Editing a minibinder against a bacterial DUF302 protein

The starting design is a 79-residue minibinder that lays two helices across its target, a bacterial DUF302 domain-containing protein. All structures here are computed, and the effect of each edit is inferred from how a prediction rates the interface, with nothing measured.

Target sequence: MSAYGIRRILDVPYETAIEKITAALKEQGFGVLTEIDMKATLKKKLDVDVDQYVILGACNPHLAYTALQKEQEIGLLLPCNVIVYAHEGKSVVSILDPEVMMGVTDNDALKSIAGQAREKLEAALNMI

Starting binder sequence: DNSNRSPEENFKAAFFAYKAALQALKALIMADEADDDDGGDDDEERRRYKRAFDAYFEAQNRADEAWEELMEDRRRRNS

Here is the predicted structure of the unmutated complex.
């Protein structure tokens, strides 16, 4: 679905996929700042049952700091979303492509930072 | 619904709307976690969450559609 994301399908349980991507992100300097457990929240607030799905907000502070110096309003687009969900007995990890995200600003000064972020996020996906 | 917007403009608008809807959903969840008092109108709380989730899913779908249209337009221009 998210053609503007970079993704990996894992033959591991959902919780294991979250552990793996969280550790891989940390190796690349990305900390998880926010988490929305969609299954739990939809059940609790709307009594709706869905399969396991989480949205993580991941941030590399050095890259974010550099981006803020070149585009103050980049904060409207940060942090980078990382989605993990169960699908057909497997786990899908999908990360928003930072080149797409930063490209929305039409600010060419962000291209190098976006490329560096993408390179690190692809390295994280290749580790899992 | 603006037929004069380019595919790039459509995607940019849809992507910002998606991020805004996600931030609104996050803000609603964070406010509930900070306020341990569940004394509200349960129907009103349900409507707030339904609106927030509906807006998020709709914005996500519109962003996906706008992206696909943008990619199709780029393929046409590159062929």
């Amino acid at each position: 679905m998210s053609a503007y994301g970079i993704r990996r399908i894992l033959d591991v349980p959902y919780e294991t996929a979250i552990e793996k991507i969280t550790a891989a992100l940390k190796e690349q300097g990305f900390g998880v700042l926010t988490e929305i457990d969609m299954k739990a929240t939809l059940k609790k607030k709307l009594d709706v049952d869905v399969d396991q799905y989480v949205i993580l907000g991941a941030c590399n502070p050095h890259l974010a700091y550099t981006a803020l110096q070149k585009e103050q309003e980049i904060g409207l687009l940060l942090p980078c979303n990382v989605i993990v969900y169960a699908h057909e007995g497997k786990s899908v990890v999908s990360i928003l492509d930072p080149e797409v995200m930063m490209g929305v600003t039409d600010n060419d000064a962000l291209k190098s930072i976006a490329g560096q972020a993408r390179e690190k996020l692809e390295a994280a996906l290749n580790m899992i | 619904d603006n037929s004069n917007r380019s595919p790039e403009e459509n995607f940019k608008a849809a992507f910002f709307a998606y991020k805004a809807a996600l931030q609104a959903l996050k803000a609603l969840i964070m406010a509930d976690e900070a306020d341990d008092d569940d004394g509200g109108d349960d129907d009103e709380e349900r409507r707030r969450y339904k609106r927030a989730f509906d807006a998020y899913f709709e914005a996500q779908n519109r962003a996906d559609e706008a992206w696909e249209e943008l990619m199709e337009d780029r393929r046409r221009r590159n062929s």

The binder's first helix runs from a greasy patch around target Leu77, Met101 and Val104, past a polar spot at Asn81, to the strand bearing Thr34 and Ile36. Its second helix meets the target helix carrying Met38, Thr41, Leu42, Lys45 and Leu46, then reaches target Ala3, Tyr4 and Val100. Every edit is made to the binder, and each trial is compared with the parent, the top design up to that point.

What does Lys19Arg/Phe53Gln do? Predicted affinity falls sharply, and the binder cannot be placed reliably. In the parent, Lys19 on the first helix hydrogen-bonds to the backbone of target Leu77 and Pro79, while Phe53 on the second lies against target Met38, Thr41, Leu42 and Leu46. Arginine keeps the charge but has a bulkier tip, and glutamine brings a polar group to a mostly greasy surface. Either could be responsible.

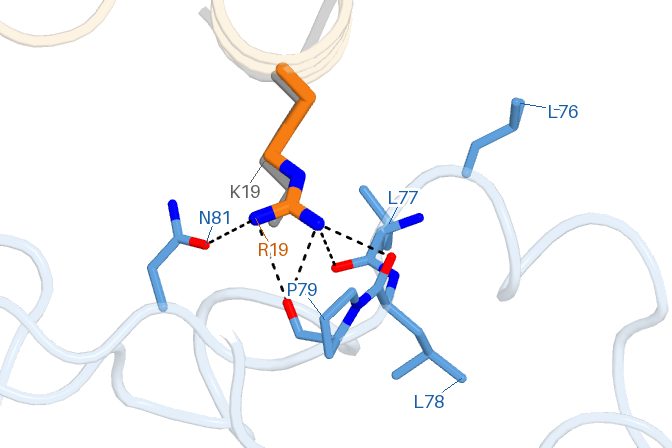
Lys19Arg near target Leu77, Pro79 and Asn81, with the old side chain gray, the new one orange and the target's residues blue. Throughout, dashed lines are the polar contacts of just the one model drawn; the text counts only contacts that most of the models share.

How does Lys26Ile/Phe57Ser fare? Computed binding goes far down. Isoleucine at position 26 still rests on target Ile36 but cannot make the lysine's hydrogen bond to Thr34, and Ser57 loses the ring's contact with target Met38. Although binder Met30 now reaches Thr34, Tyr18 loses its bond to target Asn81 and Phe53 slips off Thr41 and Leu46, suggesting a wider loosening.

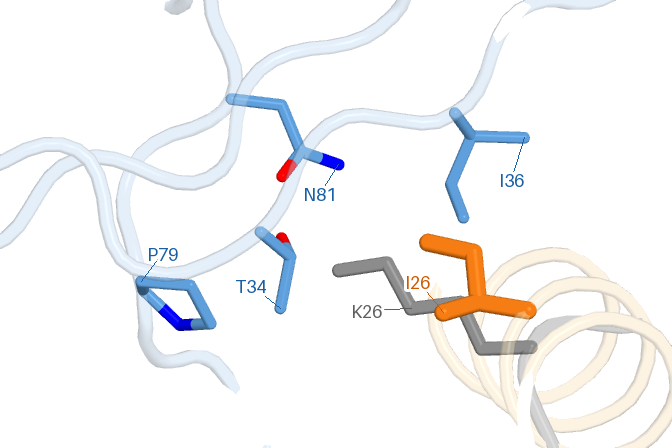
Lys26Ile beside target Thr34 and Ile36.

What follows from Asp32Gln/Glu45Asp? The pair is expected to hurt. Both original acids, one on each helix, form salt bridges with target Lys45. Neutral Gln32 only grazes that lysine, and the shorter Asp45 makes no lasting contact, so the likely cost is leaving its positive charge unpaired.

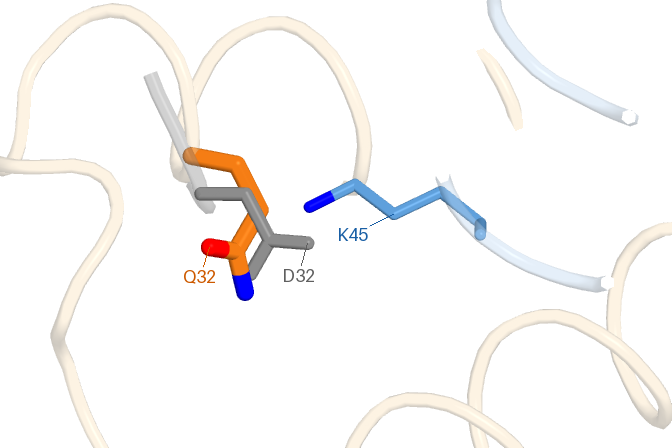
Asp32Gln with target Lys45.

Where does Lys19Glu/Tyr56Leu lead? It is far inferior by the score and yields no trustworthy complex. Glutamate cannot donate the hydrogen bonds that Lys19 gives to the target backbone, and its charge may repel the carbonyl oxygens there. Leucine also has less reach than Tyr56, which lies against target Met38 and Ile55 from the second helix.

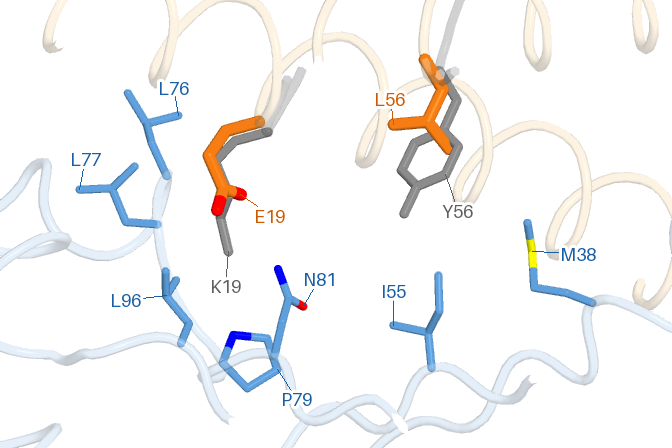
Lys19Glu/Tyr56Leu with target residues including Met38, Ile55, Leu77 and Pro79.

What comes of Met30Gln/Arg46Tyr? Predicted affinity rises, and both edits are carried forward in a new parent. Position 30 has no lasting target contact with either side chain. On the second helix, Arg46 only brushes target Lys45 and Leu46, whereas Tyr46 settles against the leucine. Binder Lys12 also draws closer to target Asp106. Trading a positive charge near a lysine for a ring on a leucine plausibly explains the gain, though the edits are not tested separately.

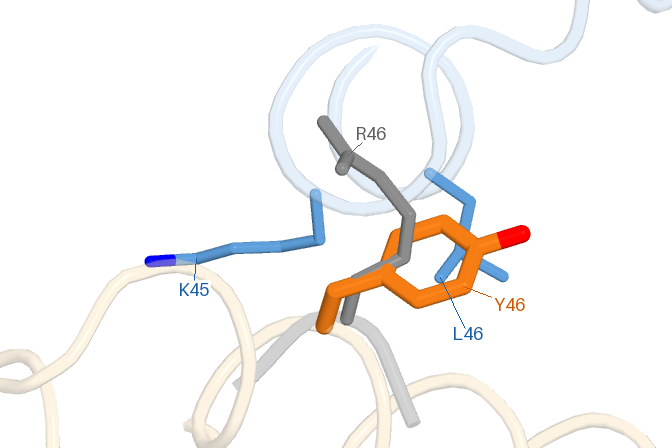
Arg46Tyr beside target Lys45 and Leu46.

How about Lys12Arg/Phe53Trp? Computed binding drops steeply, with no dependable placement of the binder. Lys12, early in the first helix, leans on target Val104 and forms a salt bridge with Asp106, which arginine could in principle keep. Tryptophan may be too large for the space Phe53 fills among target Met38, Thr41, Leu42 and Leu46, but that remains an inference.

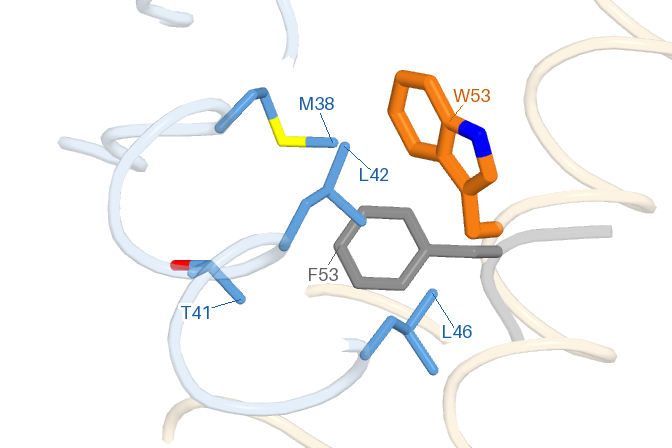
Phe53Trp with target Met38, Thr41, Leu42 and Leu46.

What is the effect of Leu22Glu/Leu25Glu? It is expected to hurt badly, and the prediction settles on no convincing complex. These first-helix leucines touch the target only lightly, Leu22 at Ile36, Ile55 and Asn81, and Leu25 at Ile36. Even so, acids here would face mostly nonpolar side chains, where shedding water is costly for a charge.

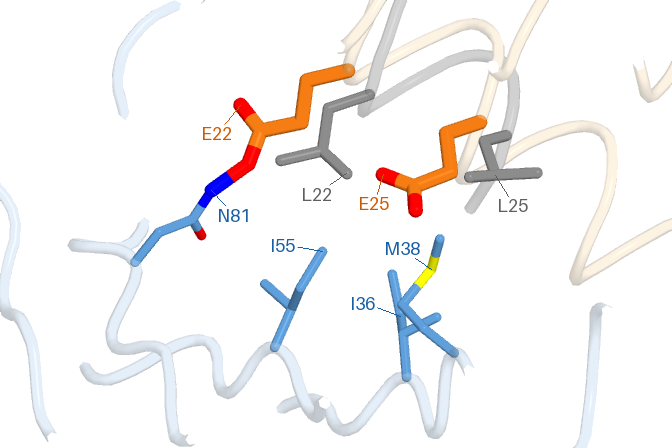
Leu22Glu/Leu25Glu near target Ile36, Met38, Ile55 and Asn81.

What happens with Phe15Met/Tyr49Arg? Predicted affinity plunges, and the binder's position becomes uncertain. Phe15 sits among target Leu77, Leu96, Met101 and Val104, where methionine would be greasy but lack a broad, rigid face. Tyr49 on the second helix covers target Lys45 and Leu46, so arginine there would bring like charges together. Both changes could contribute.

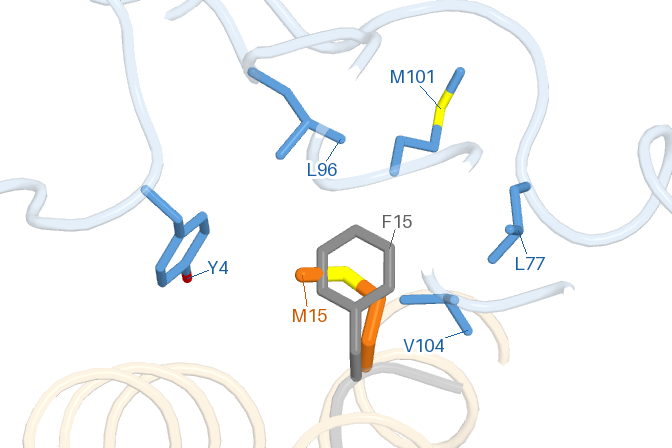
Phe15Met with target Leu77, Leu96, Met101 and Val104.

How does Gln23Ala/Glu45Ser compare? Computed binding stays about level, and the parent is kept. Position 23 on the first helix has no lasting target contact before or after. Ser45 gives up the salt bridge to target Lys45, while binder Lys26 gains contact with target Thr34. The Glu45 bridge thus looks dispensable, perhaps because binder Asp32 is still there to pair with the lysine.

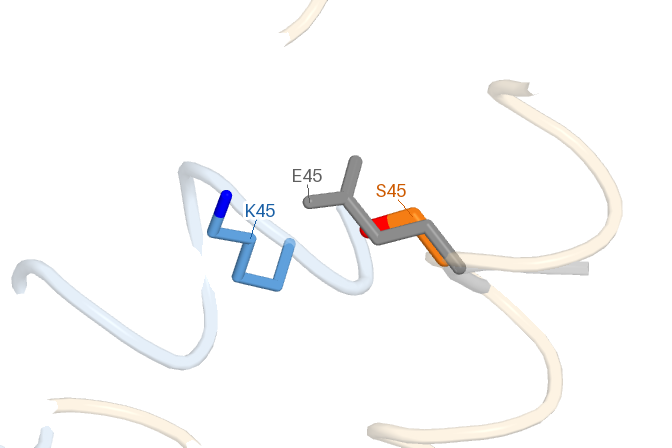
Glu45Ser with target Lys45.

What does Phe11Leu/Leu22Ala bring? The design is much inferior by the score and lacks a reliable bound arrangement. Phe11, near the start of the first helix, lies against target Tyr4, Val100 and Val104, while Leu22 skims target Ile36, Ile55 and Asn81. Both replacements are smaller and may leave hydrophobic gaps, though the cost cannot be divided between them.

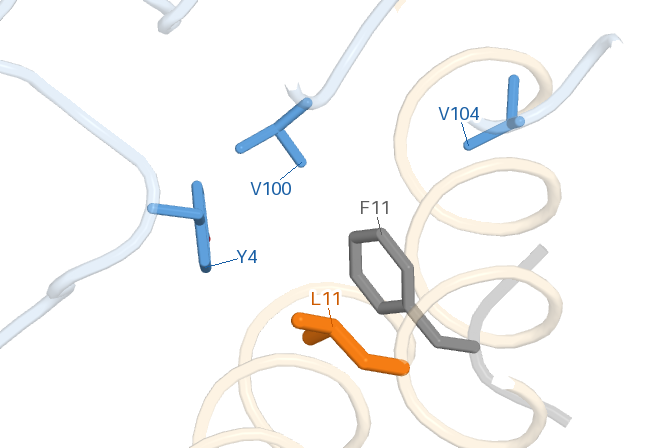
Phe11Leu among target Tyr4, Val100 and Val104.

What is the result of Phe15Leu/Phe53Leu? Predicted affinity falls a long way. Leu15 keeps target Leu77 and Val104 but no longer reaches Leu96 or Met101, and Leu53 loses target Thr41. Elsewhere, binder Lys12 parts from target Asp106 and Phe16 from Val104, while Lys19 gains a hydrogen bond to Asn81 and Leu22 meets Ile55. Greasiness alone seems insufficient, since leucine covers less of each site than the ring does.

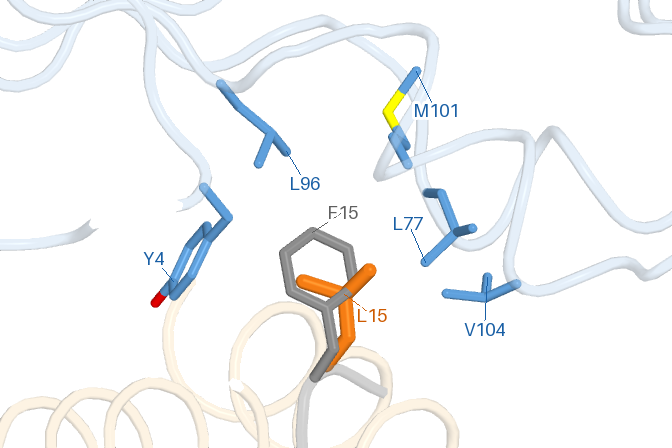
Phe15Leu with target Leu77, Leu96, Met101 and Val104.

How does Phe53Leu/Phe57Trp turn out? Computed binding is far lower. Leu53 now holds only target Leu42, and Trp57, a turn along the helix, keeps Met38 but loses the contact Phe57 has with Leu42 in this parent. Binder Tyr56 also comes off Met38, although Asp32 moves closer to target Lys45. Extra bulk at one position apparently does not replace what is removed next door.

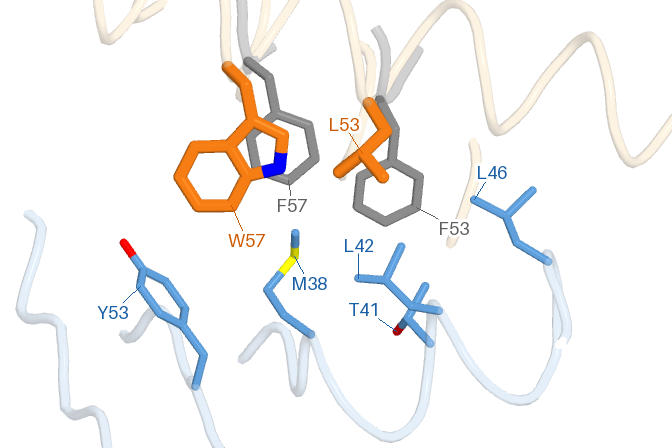
Phe53Leu/Phe57Trp with target residues including Met38, Thr41, Leu42 and Leu46.

What does Gln23Asn/Ala63Phe change? The pair is expected to help, and it joins the earlier retained edits in a new parent. Asn23 makes only a glancing contact with target Leu76. Late in the second helix, Phe63 rests against target Tyr4, which alanine scarcely reaches. This meeting of rings is the likelier source of the gain, though it is not isolated. Meanwhile, binder Phe11 loses Tyr4, Lys12 eases away from target Asp106, and Phe16 leaves Val104.

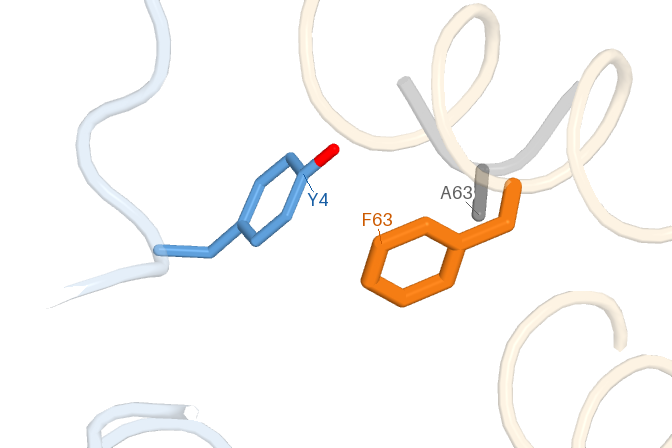
Ala63Phe beside target Tyr4.

Where does Ile29Leu/Trp67Tyr leave the design? Predicted affinity falls. Leu29, late in the first helix, keeps isoleucine's contacts with target Ile36 and Thr41. On the second helix, Tyr67 retains target Ala3 and Tyr4 but loses Val100, and binder Glu45 sits less snugly against target Lys45. The smaller ring may cover its site less well, although leucine's different branching could also matter.

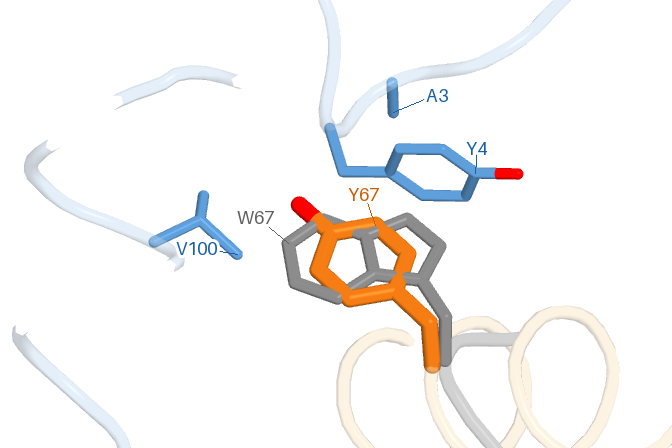
Trp67Tyr with target Ala3, Tyr4 and Val100.

How does Phe15Ala/Ile29Leu perform? It is expected to hurt greatly. Ala15 is left with faint contacts to target Leu77, Met101 and Val104, while Leu29 again keeps Ile36 and Thr41. Binder Lys19 gains a bond to target Asn81, but Leu25 leaves Ile36 and Glu45 loosens against Lys45. Ile29Leu also features in the milder loss just before, so the emptied Phe15 site probably accounts for much of this one.

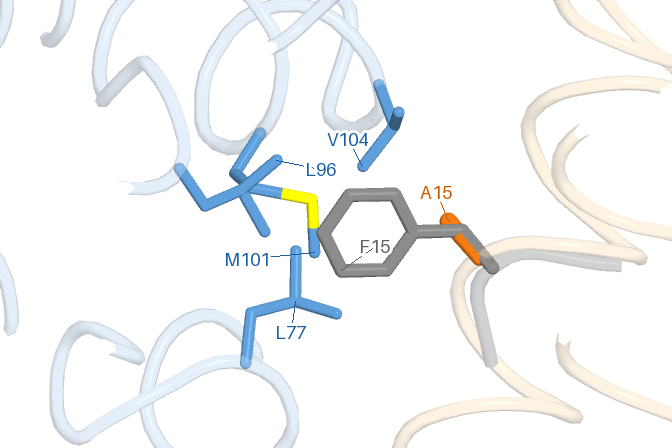
Phe15Ala among target Leu77, Leu96, Met101 and Val104.

What about Tyr49Ser/Trp67Tyr? Computed binding goes down heavily. In this parent, Tyr49 spans target Thr41, Lys45 and Leu46, and serine keeps only the lysine. Binder Asp32 gains contact with target Lys45 and a salt bridge to Lys44, while Leu25 and Glu45 lose their close fit with Ile36 and Lys45. Tyr67 this time keeps all of tryptophan's partners, including Val100, which points toward the missing Tyr49 ring as the larger cost.

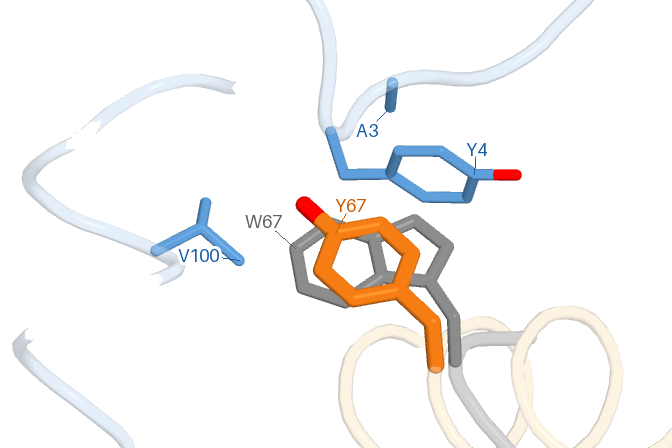
Trp67Tyr near target Ala3, Tyr4 and Val100.

What does Lys12Ser/Tyr18Phe do? Predicted affinity is essentially unchanged, so the parent stays. Ser12 mostly withdraws from target Val104, which binder Phe16 now touches again. Phe18 lacks the hydroxyl that bonds to target Asn81. That bond may add little, since a hydroxyl must give up bonds to water in order to make it.

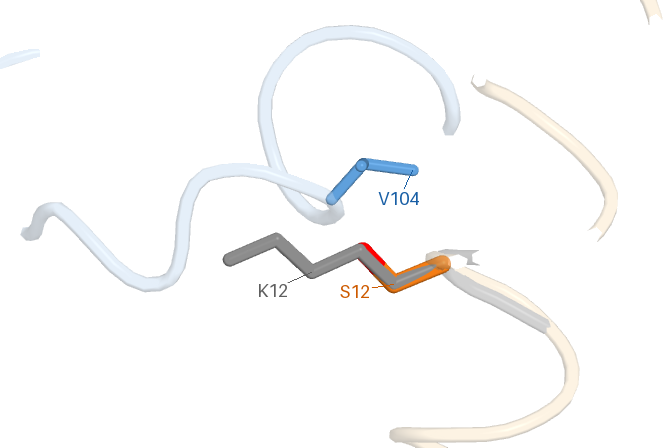
Lys12Ser with target Val104.

How does Asn23Thr/Glu45Thr fare? It is about even with the parent by the score and is not adopted. Thr23 loses the faint touch on target Leu76, and Thr45 drops both the close contact and the salt bridge with target Lys45. Both positions again appear tolerant, which supports the idea that Phe63 supplies the earlier gain.

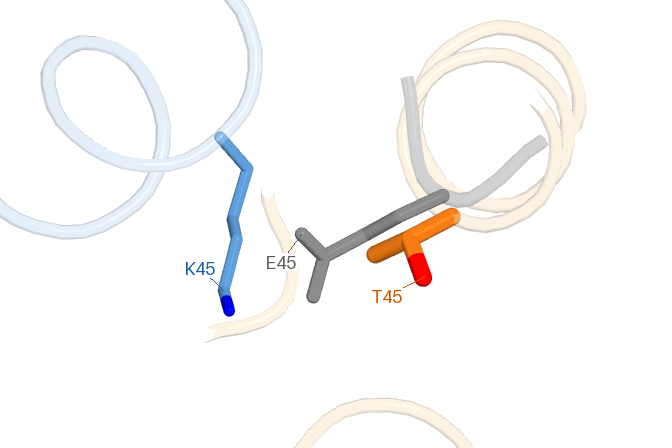
Glu45Thr with target Lys45.

What follows from Tyr49Ser/Phe63Ala? Predicted affinity falls sharply. Ser49 again keeps only target Lys45, and Ala63 hardly reaches target Tyr4. Binder Phe11 returns to Tyr4, Phe16 regains Val104 and Asp32 nears Lys45, while Leu25 and Glu45 loosen as before. Earlier parents manage with Ala63, and both trials containing Tyr49Ser suffer large losses, so the tyrosine is probably the costlier removal.

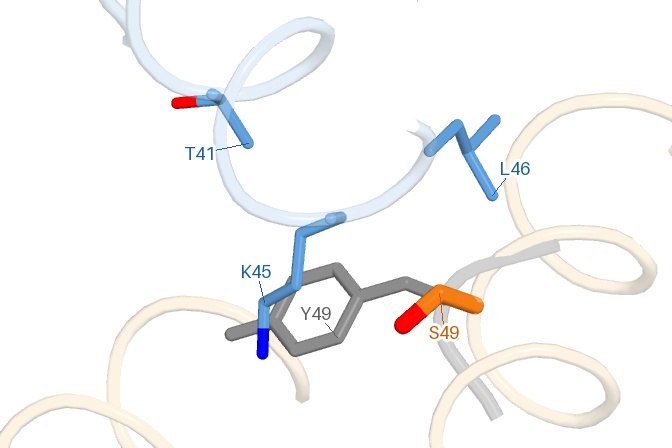
Tyr49Ser beside target Thr41, Lys45 and Leu46.

The best design overall is the starting binder with Gln23Asn/Met30Gln/Arg46Tyr/Ala63Phe. It is superior to the start by the score, and its interface is predicted with confidence.

Final binder sequence: DNSNRSPEENFKAAFFAYKAALNALKALIQADEADDDDGGDDDEEYRRYKRAFDAYFEAQNRFDEAWEELMEDRRRRNS

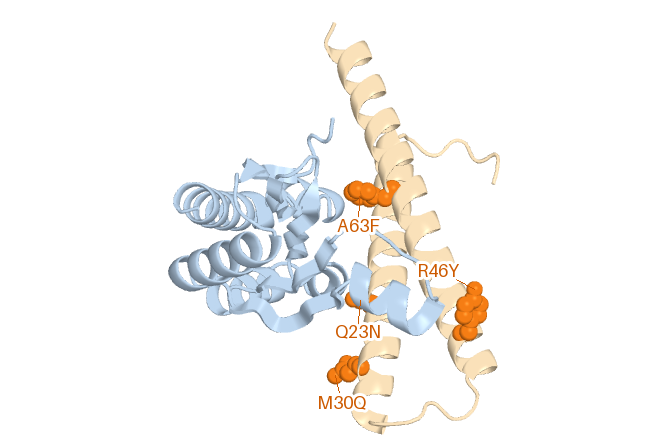
The whole final complex, with the target pale blue, the binder pale orange and the side chains that differ from the start as orange spheres.

What does this target want from a binder? Since edits come in pairs, single positions are judged by inference, but the predictions favor well-fitted aromatic rings on its hydrophobic patches. The strongest cases are binder Phe15 among target Leu77, Leu96, Met101 and Val104, and binder Tyr49 and Phe53 along the target helix from Met38 to Leu46. Binder Tyr46 on target Leu46 and Phe63 on target Tyr4 each belong to a pair that raises predicted affinity. With less direct evidence, the predictions also favor keeping the binder's rings at Phe11, Tyr56, Phe57 and Trp67, and its nonpolar Leu22, Leu25 and Ile29.

Among polar groups, the predictions favor binder Lys19 bonded to the backbone of the target's Leu77–Pro79 loop, Lys26 bonded to target Thr34, and an acid facing target Lys45, probably Asp32. Binder positions 12, 23 and 45 tolerate small neutral residues, and Tyr18 can spare its hydroxyl. The changes to avoid are shrinking the central rings, putting charges against greasy surfaces, and assuming that a larger ring will fit where phenylalanine already does.